# Redesigning a nanobody against a bacterial phosphatase-like domain

The surface covered by this nanobody combined exposed loops with neighbouring helices and a little strand, and mixed polar, charged and hydrophobic side chains. It belonged to the beta-lactamase hydrolase-like protein phosphatase-like domain-containing protein of Alphaproteobacteria. All structures and binding effects described here were computed, not measured.

Target sequence: MDIRRISEDYAVSPQIAVEDVAAIKAAGFRSVVCNRPDGEDAGQPPVAAIAEAAKAAGLDFRHVPVVSGAMTMDDVTAMAAALKDLPGPVFAYCRSGTRSANLYGFIKERGL

Starting binder: EVQLVESGGGLVQTGDSLRLSCAASGSDFSDWIMAWFRQAPGKQRELVARVPTPRLPYYADFAKVRFTISRDTAKQTVYLQMSSLRPEDTAVYYCAVRNVFDKYWGQGTQVTVSS

Here is the predicted structure of the unmutated complex.
Amino acid sequence: MDIRRISEDYAVSPQIAVEDVAAIKAAGFRSVVCNRPDGEDAGQPPVAAIAEAAKAAGLDFRHVPVVSGAMTMDDVTAMAAALKDLPGPVFAYCRSGTRSANLYGFIKERGL
Amino acid sequence: EVQLVESGGGLVQTGDSLRLSCAASGSDFSDWIMAWFRQAPGKQRELVARVPTPRLPYYADFAKVRFTISRDTAKQTVYLQMSSLRPEDTAVYYCAVRNVFDKYWGQGTQVTVSS
């Protein structure tokens, strides 16, 4: 599991497996956000399976999908709202972590 | 293997326009941020503009009115259209691509604006 911490409250990662959720909890995160639509790659774990595992481990979960190459201001606004609702620190993932990192960067730039 | 190929710099007059281009190859950059920076002599490199997608550009304050960043995602190319150029825009302009793990720079292209 390849975690990149952006701040004390936010880290990003490539796609995770259901089995990774216990380690995310153990690392001190309180919430998980998936920024990846289902069905991008063959063998991609469904978001529902990750959400179920997160909730079973006592983590809050949110799905805020962003289409690769097509991030919009609506996506940034939706992620900002999710981050306000969710207890930190937040663990966010997509395919490579790049969309999750970009969302956070734009939120901070815009004072959202 | 990652290559950034810049073009479009040169010597121009105050008030002229110039279009910079940078083509990226060697990886899929669809989710990467593409950006232009500039560095004038004796100054630090500064952001001009960046664009993760065509719909979400960001500009430094000095660039907001006179410069337009755009990208063609299929061609993996980022552009900087500069208009109403002034002598203070004289700098080496650098193309960059980045994600959470990596950042690559172009070699830079000189833009010189004479009075």

Numbering runs sequentially along each chain, without an antibody scheme. Each candidate was made from, and compared with, the best design so far, called the working design.

1. D31R+L56F changed two binder loops. In CDR1, Asp31 had formed a salt bridge with target Arg99 and hydrogen bonds with Ser68, Gly69 and Asn102. In CDR2, Leu56 had rested on target Met71, Met73 and Phe106. As modelled, the pair appeared to impair binding severely. No reliable pose emerged. Arginine may have repelled target Arg99, but either swap could have been responsible.

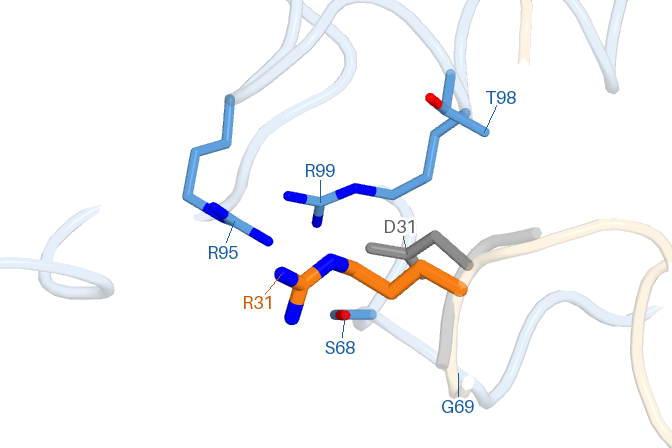
D31R laid onto the earlier design's pose near target Ser68 and Arg99, with the old side chain gray, the new one orange and target residues blue. In every panel, a dashed line is a polar contact in that particular model; only those that persist from model to model count as bonds in the text.

2. T53Y+L56P replaced binder Leu56 and its CDR2 neighbour Thr53, which had lain along target Gly69 to Met71 and hydrogen-bonded to the Met71 backbone. Set against the working design, this candidate was a weaker predicted binder. Its placement was uncertain; tyrosine's bulk or proline's rigidity may have disturbed the fit.

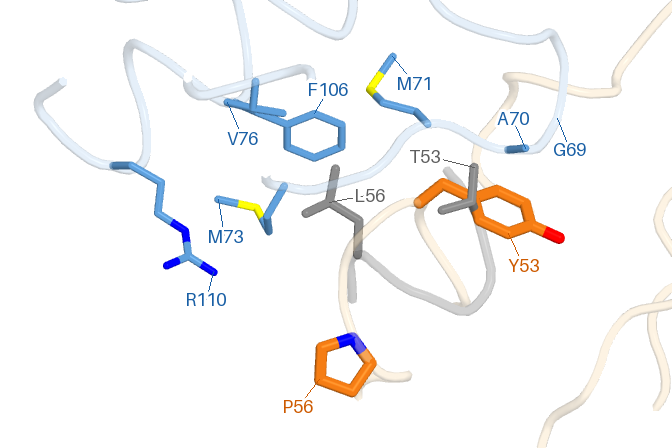
T53Y+L56P with target Ala70, Met71, Met73 and Phe106.

3. D31L changed only the binder aspartate facing target Ser68 and Arg99. The candidate was expected to bind less avidly than the working design. It could not be placed with confidence, but leucine's side chain can supply neither a salt bridge nor hydrogen bonds, a likely cost.

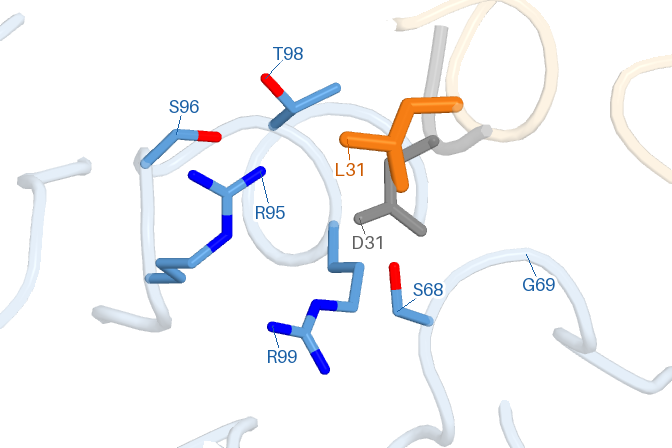
D31L with target Ser68, Gly69 and Arg99.

4. F101Q replaced a CDR3 ring that had leaned on target Asp2, Arg4 and Pro14. Incorporating it was predicted to reduce affinity sharply. No dependable structure showed why, although a flexible, polar side chain may have suited this spot poorly.

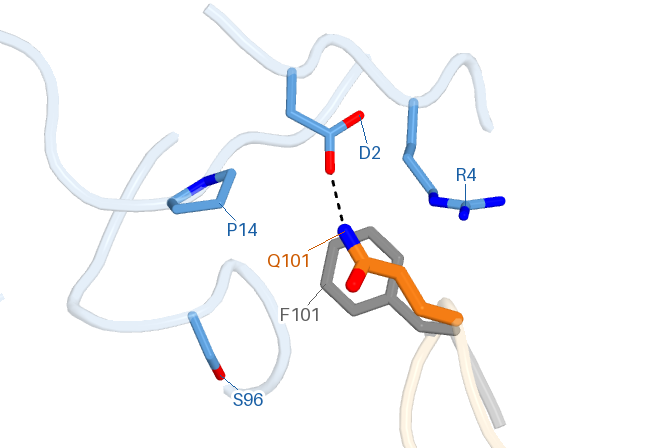
F101Q with target Asp2, Arg4 and Pro14.

5. D31I put a branched hydrocarbon where binder Asp31 had paired with target Arg99. Carrying it, the binder was computed to bind far worse. The pose was unresolved, and, as with leucine, the loss of polar bonds was the probable cause.

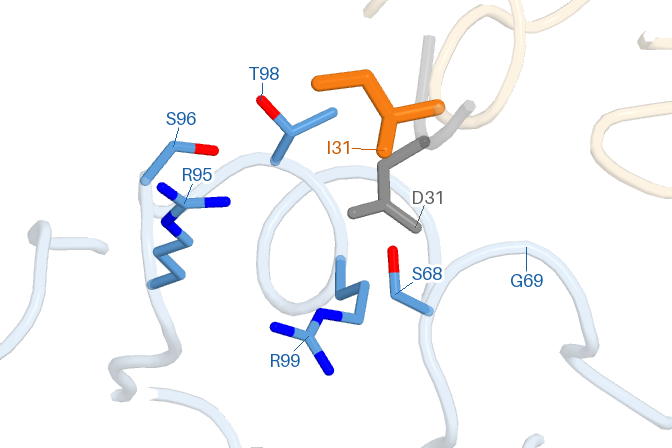
D31I with target Ser68, Thr98 and Arg99.

6. F101V shortened the binder side chain that had met target Asp2, Arg4 and Pro14. The predicted outcome was a decline in binding. Without a trustworthy pose the cause stayed open, but hydrophobicity alone seemed insufficient to replace the ring.

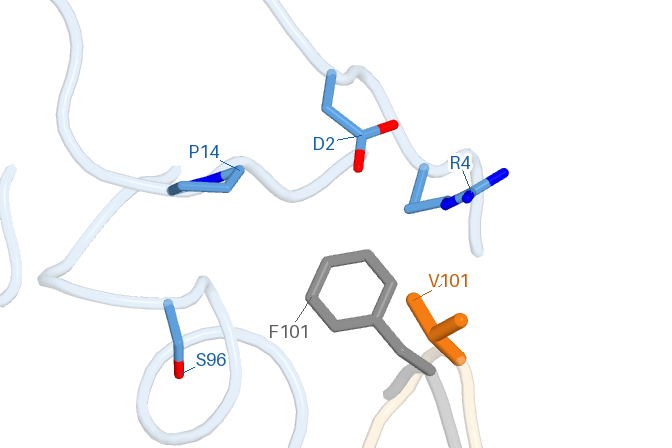
F101V with target Asp2, Arg4 and Pro14.

7. P52I+R55E+F101G removed that ring and changed two CDR2 residues: Pro52, which had touched target Phe106, and Arg55, which had touched target Thr72. In the model, the combination appeared to enhance binding greatly, and it became the working design. Binder Ile52 reached both Met71 and Phe106 of the target, Glu55 added a hydrogen bond to the target's Met73 backbone, and Gly101 only grazed target Arg4. Binder Leu56 also gained target Val76, and the backbone of binder Pro57 bonded to target Arg110. A closer CDR2 fit plausibly outweighed the lost ring contacts, though no single swap could be credited.

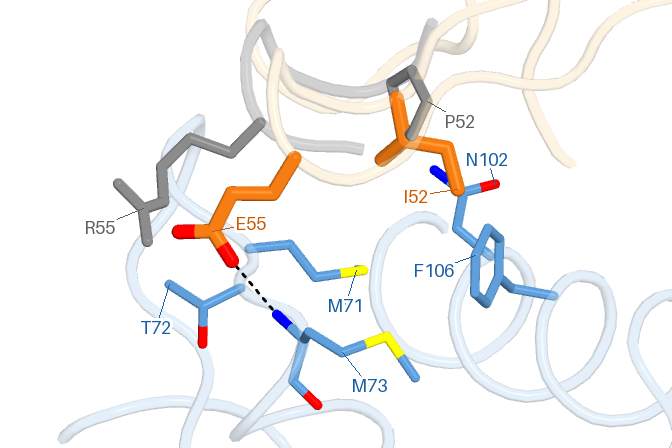
P52I+R55E with target Met71, Thr72, Met73 and Phe106.

8. R50S+N99T replaced CDR2's Arg50, salt-bridged to target Glu109, and CDR3's Asn99, which had rested on target Thr98. Against the working design, this was a much weaker predicted binder. Neither new residue kept a steady contact. Binder Asp28 gained a hydrogen bond to target Ser96, but the recent gains at binder positions 55 to 57 disappeared. Losing the salt bridge may have loosened CDR2, although the swaps were not separated.

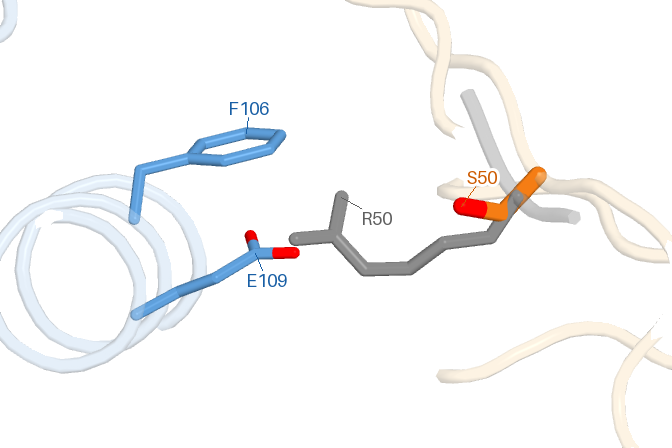
R50S with target Phe106 and Glu109.

9. K103I changed a CDR3 lysine that had no lasting contact with the target. The candidate was expected to bind more avidly and was carried forward. Ile103 made no steady contact either, but binder Val100 now met target Gly97 and Thr98, while binder Asn99 eased away from Thr98. The benefit was probably indirect, through a shift in CDR3.

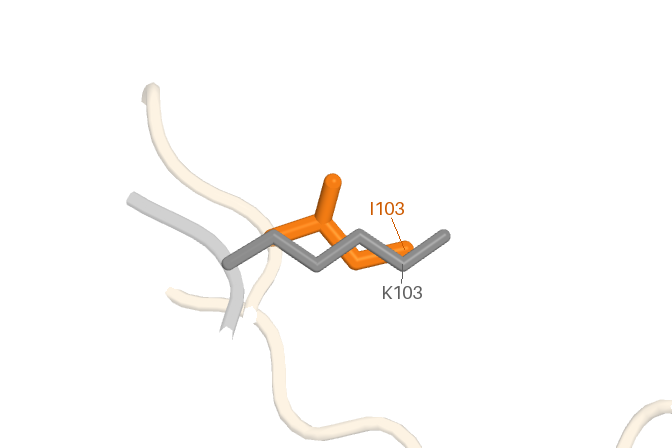
K103I, with no target residue close enough to be drawn.

10. D31S+Y58P+N99K altered all three binder loops: Asp31 had bonded to target Ser68 and Arg99, Tyr58 had lain against target Glu109, and Asn99 had brushed target Thr98. Together the swaps were predicted to cut affinity steeply. No convincing pose was found. The missing charge at position 31 was one suspect, and proline's constraint on CDR2 another.

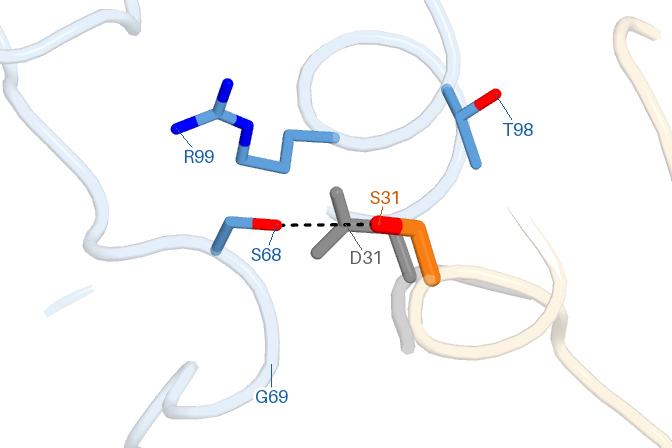
D31S with target Ser68, Gly69 and Arg99.

11. L56N put an amide where binder Leu56 had nestled among target Met71, Thr72, Met73, Val76 and Phe106. With it, the binder bound far worse in the model. Asn56 kept Phe106 and hydrogen-bonded to target Arg110 but lost the other partners, and binder Ile33 and Pro57 also lost contacts. The new bond apparently could not repay the lost hydrophobic packing.

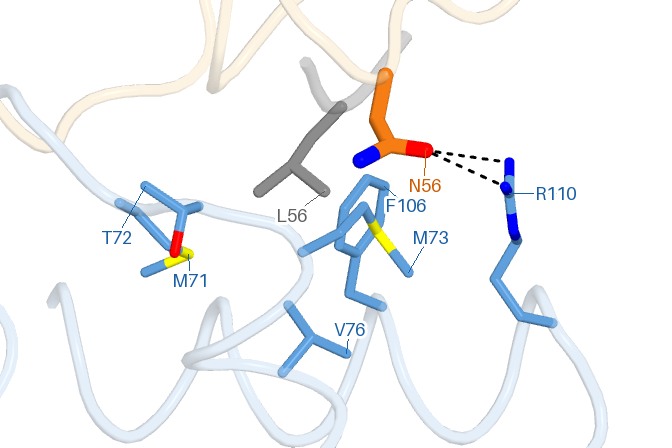
L56N with target Met71, Met73, Phe106 and Arg110.

12. S30F+L56I changed that same leucine and CDR1's Ser30, which had skimmed target Ser68 and Gly69. The computed result was a large decline in binding. Phe30 remained peripheral, Ile56 no longer reached target Val76, and binder Glu55 lost its bond to target Met73. Leucine's shape may have mattered, though Phe30 could have shared the blame.

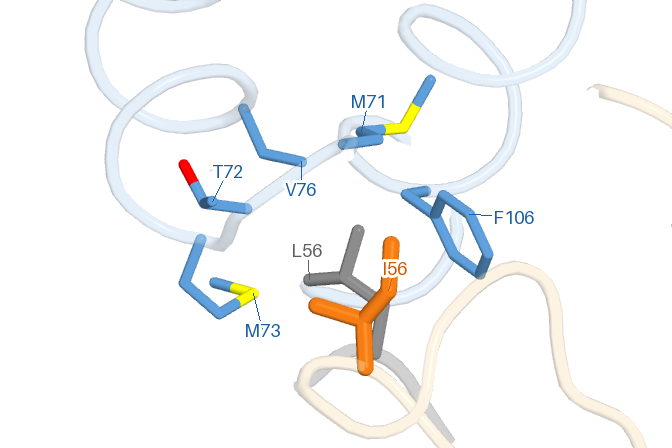
L56I with target Met71, Met73, Val76 and Phe106.

13. Y58F+N99H replaced binder Tyr58, beside target Glu109, and binder Asn99, in faint contact with target Thr98. As modelled, the pair appeared to impair binding. Phe58 kept its partner and His99 hydrogen-bonded to Thr98, while binder Val100 lost target Gly97. These contacts did not clearly explain the decline.

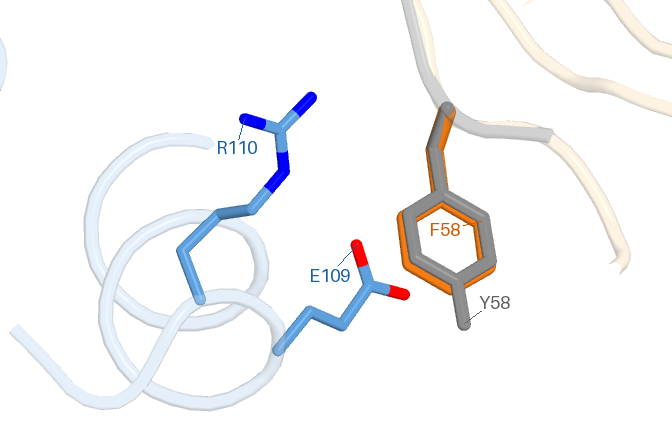
Y58F with target Glu109 and Arg110.

14. Y58K placed a positive charge where the binder's tyrosine had met target Glu109. The candidate was predicted to be a roughly equivalent binder and was not kept. Lys58 scarcely reached Glu109, suggesting that a nearby opposite charge was not enough by itself.

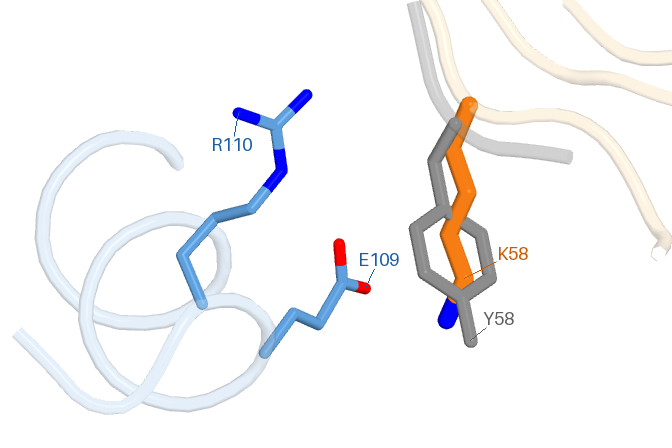
Y58K with target Glu109 and Arg110.

15. I52L+Y58K paired that swap with a change to binder Ile52, which had sat on target Met71 and Phe106. This candidate was expected to bind more avidly and became the working design. Leu52 added target Asn102, Lys58 formed a salt bridge with target Glu109, and binder Val100 gained target Ala101. Binder Leu56 lost target Thr72 and Met73, and binder Pro57 lost its hydrogen bond. Since Y58K alone had been neutral, Leu52 seemed to make the difference, perhaps partly by positioning the lysine.

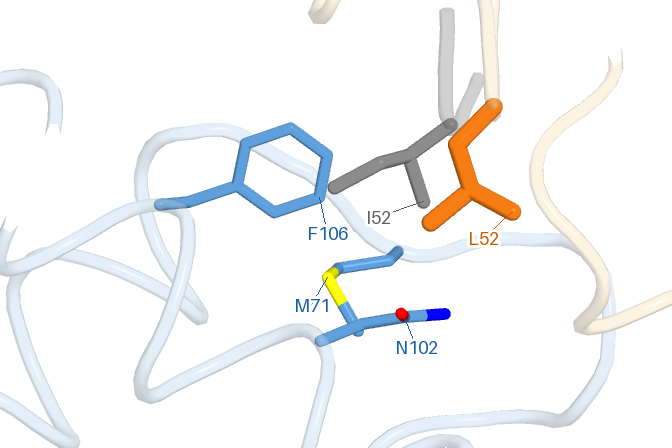
I52L with target Met71, Asn102 and Phe106.

16. D28G+D31P+L56V replaced binder Asp28, which had grazed target Arg95; Asp31, partner of target Arg99; and Leu56, which had covered target Met71 and Phe106. Incorporating them was predicted to reduce affinity greatly. The pose was unreliable, but losing Asp31's bonds and shortening Leu56 were both plausible causes.

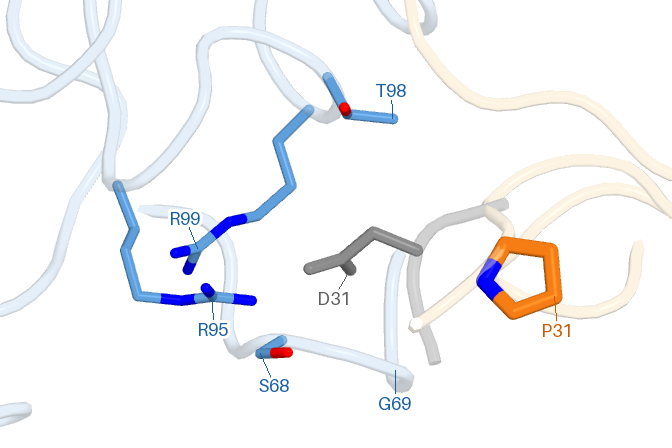
D31P laid onto the earlier design's pose near target Ser68 and Arg99.

17. L52P+K58Y+G101F restored three of the binder's starting residues. Leu52 had touched target Met71, Asn102 and Phe106, Lys58 had paired with target Glu109, and Gly101 had hardly met target Arg4. Carrying these swaps, the binder was computed to bind far worse. Pro52 kept only Phe106, Tyr58 held no steady contact, and binder Glu55 lost its hydrogen bond. Phe101 settled against target Arg4 and Val12, apparently too little to compensate.

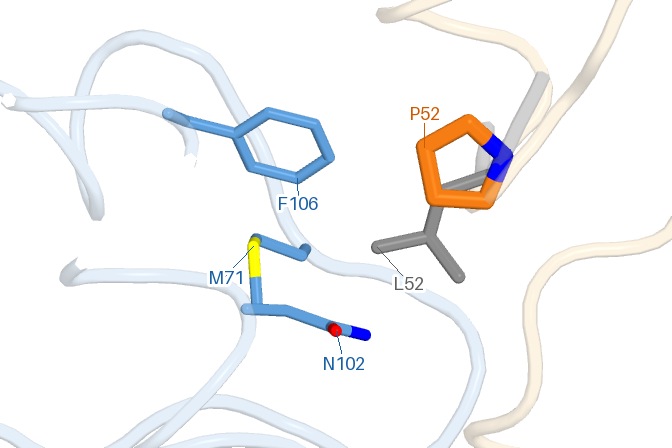
L52P with target Met71, Asn102 and Phe106.

The best design was candidate 15, carrying P52L+R55E+Y58K+F101G+K103I. It was predicted to bind far better than the start, with a confidently modelled interface.

Final binder: EVQLVESGGGLVQTGDSLRLSCAASGSDFSDWIMAWFRQAPGKQRELVARVLTPELPKYADFAKVRFTISRDTAKQTVYLQMSSLRPEDTAVYYCAVRNVGDIYWGQGTQVTVSS

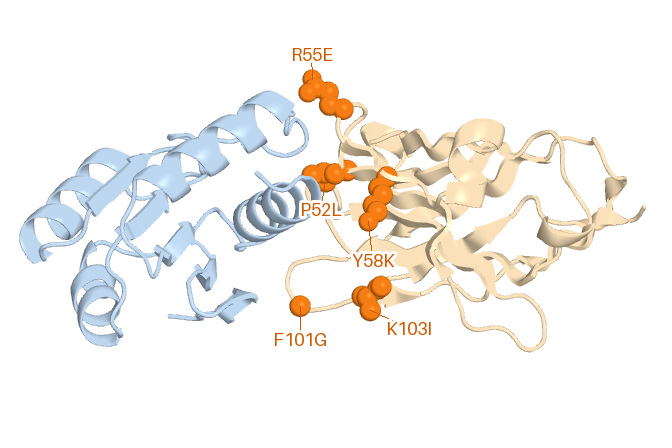
The final complex, with the target pale blue, the binder pale orange and side chains that differ from the start as orange spheres.

The predictions favoured aspartate at binder position 31, facing target Ser68 and Arg99. In CDR2 they favoured leucines at 52 and 56 over target Met71 and Phe106. The best design also used Thr53 and Glu55 to hydrogen-bond to the target backbone, and Arg50 and Lys58 to pair with target Glu109, although none of these was shown to help by itself. In CDR3, Val100 supplied the packing, and isoleucine was preferred to lysine at 103.

The predictions argued against replacing binder Asp31 or Leu56, since every candidate that did so fared worse, and against glutamine or valine in place of Phe101. Glycine there was favoured only in company with CDR2 swaps and was never tried alone.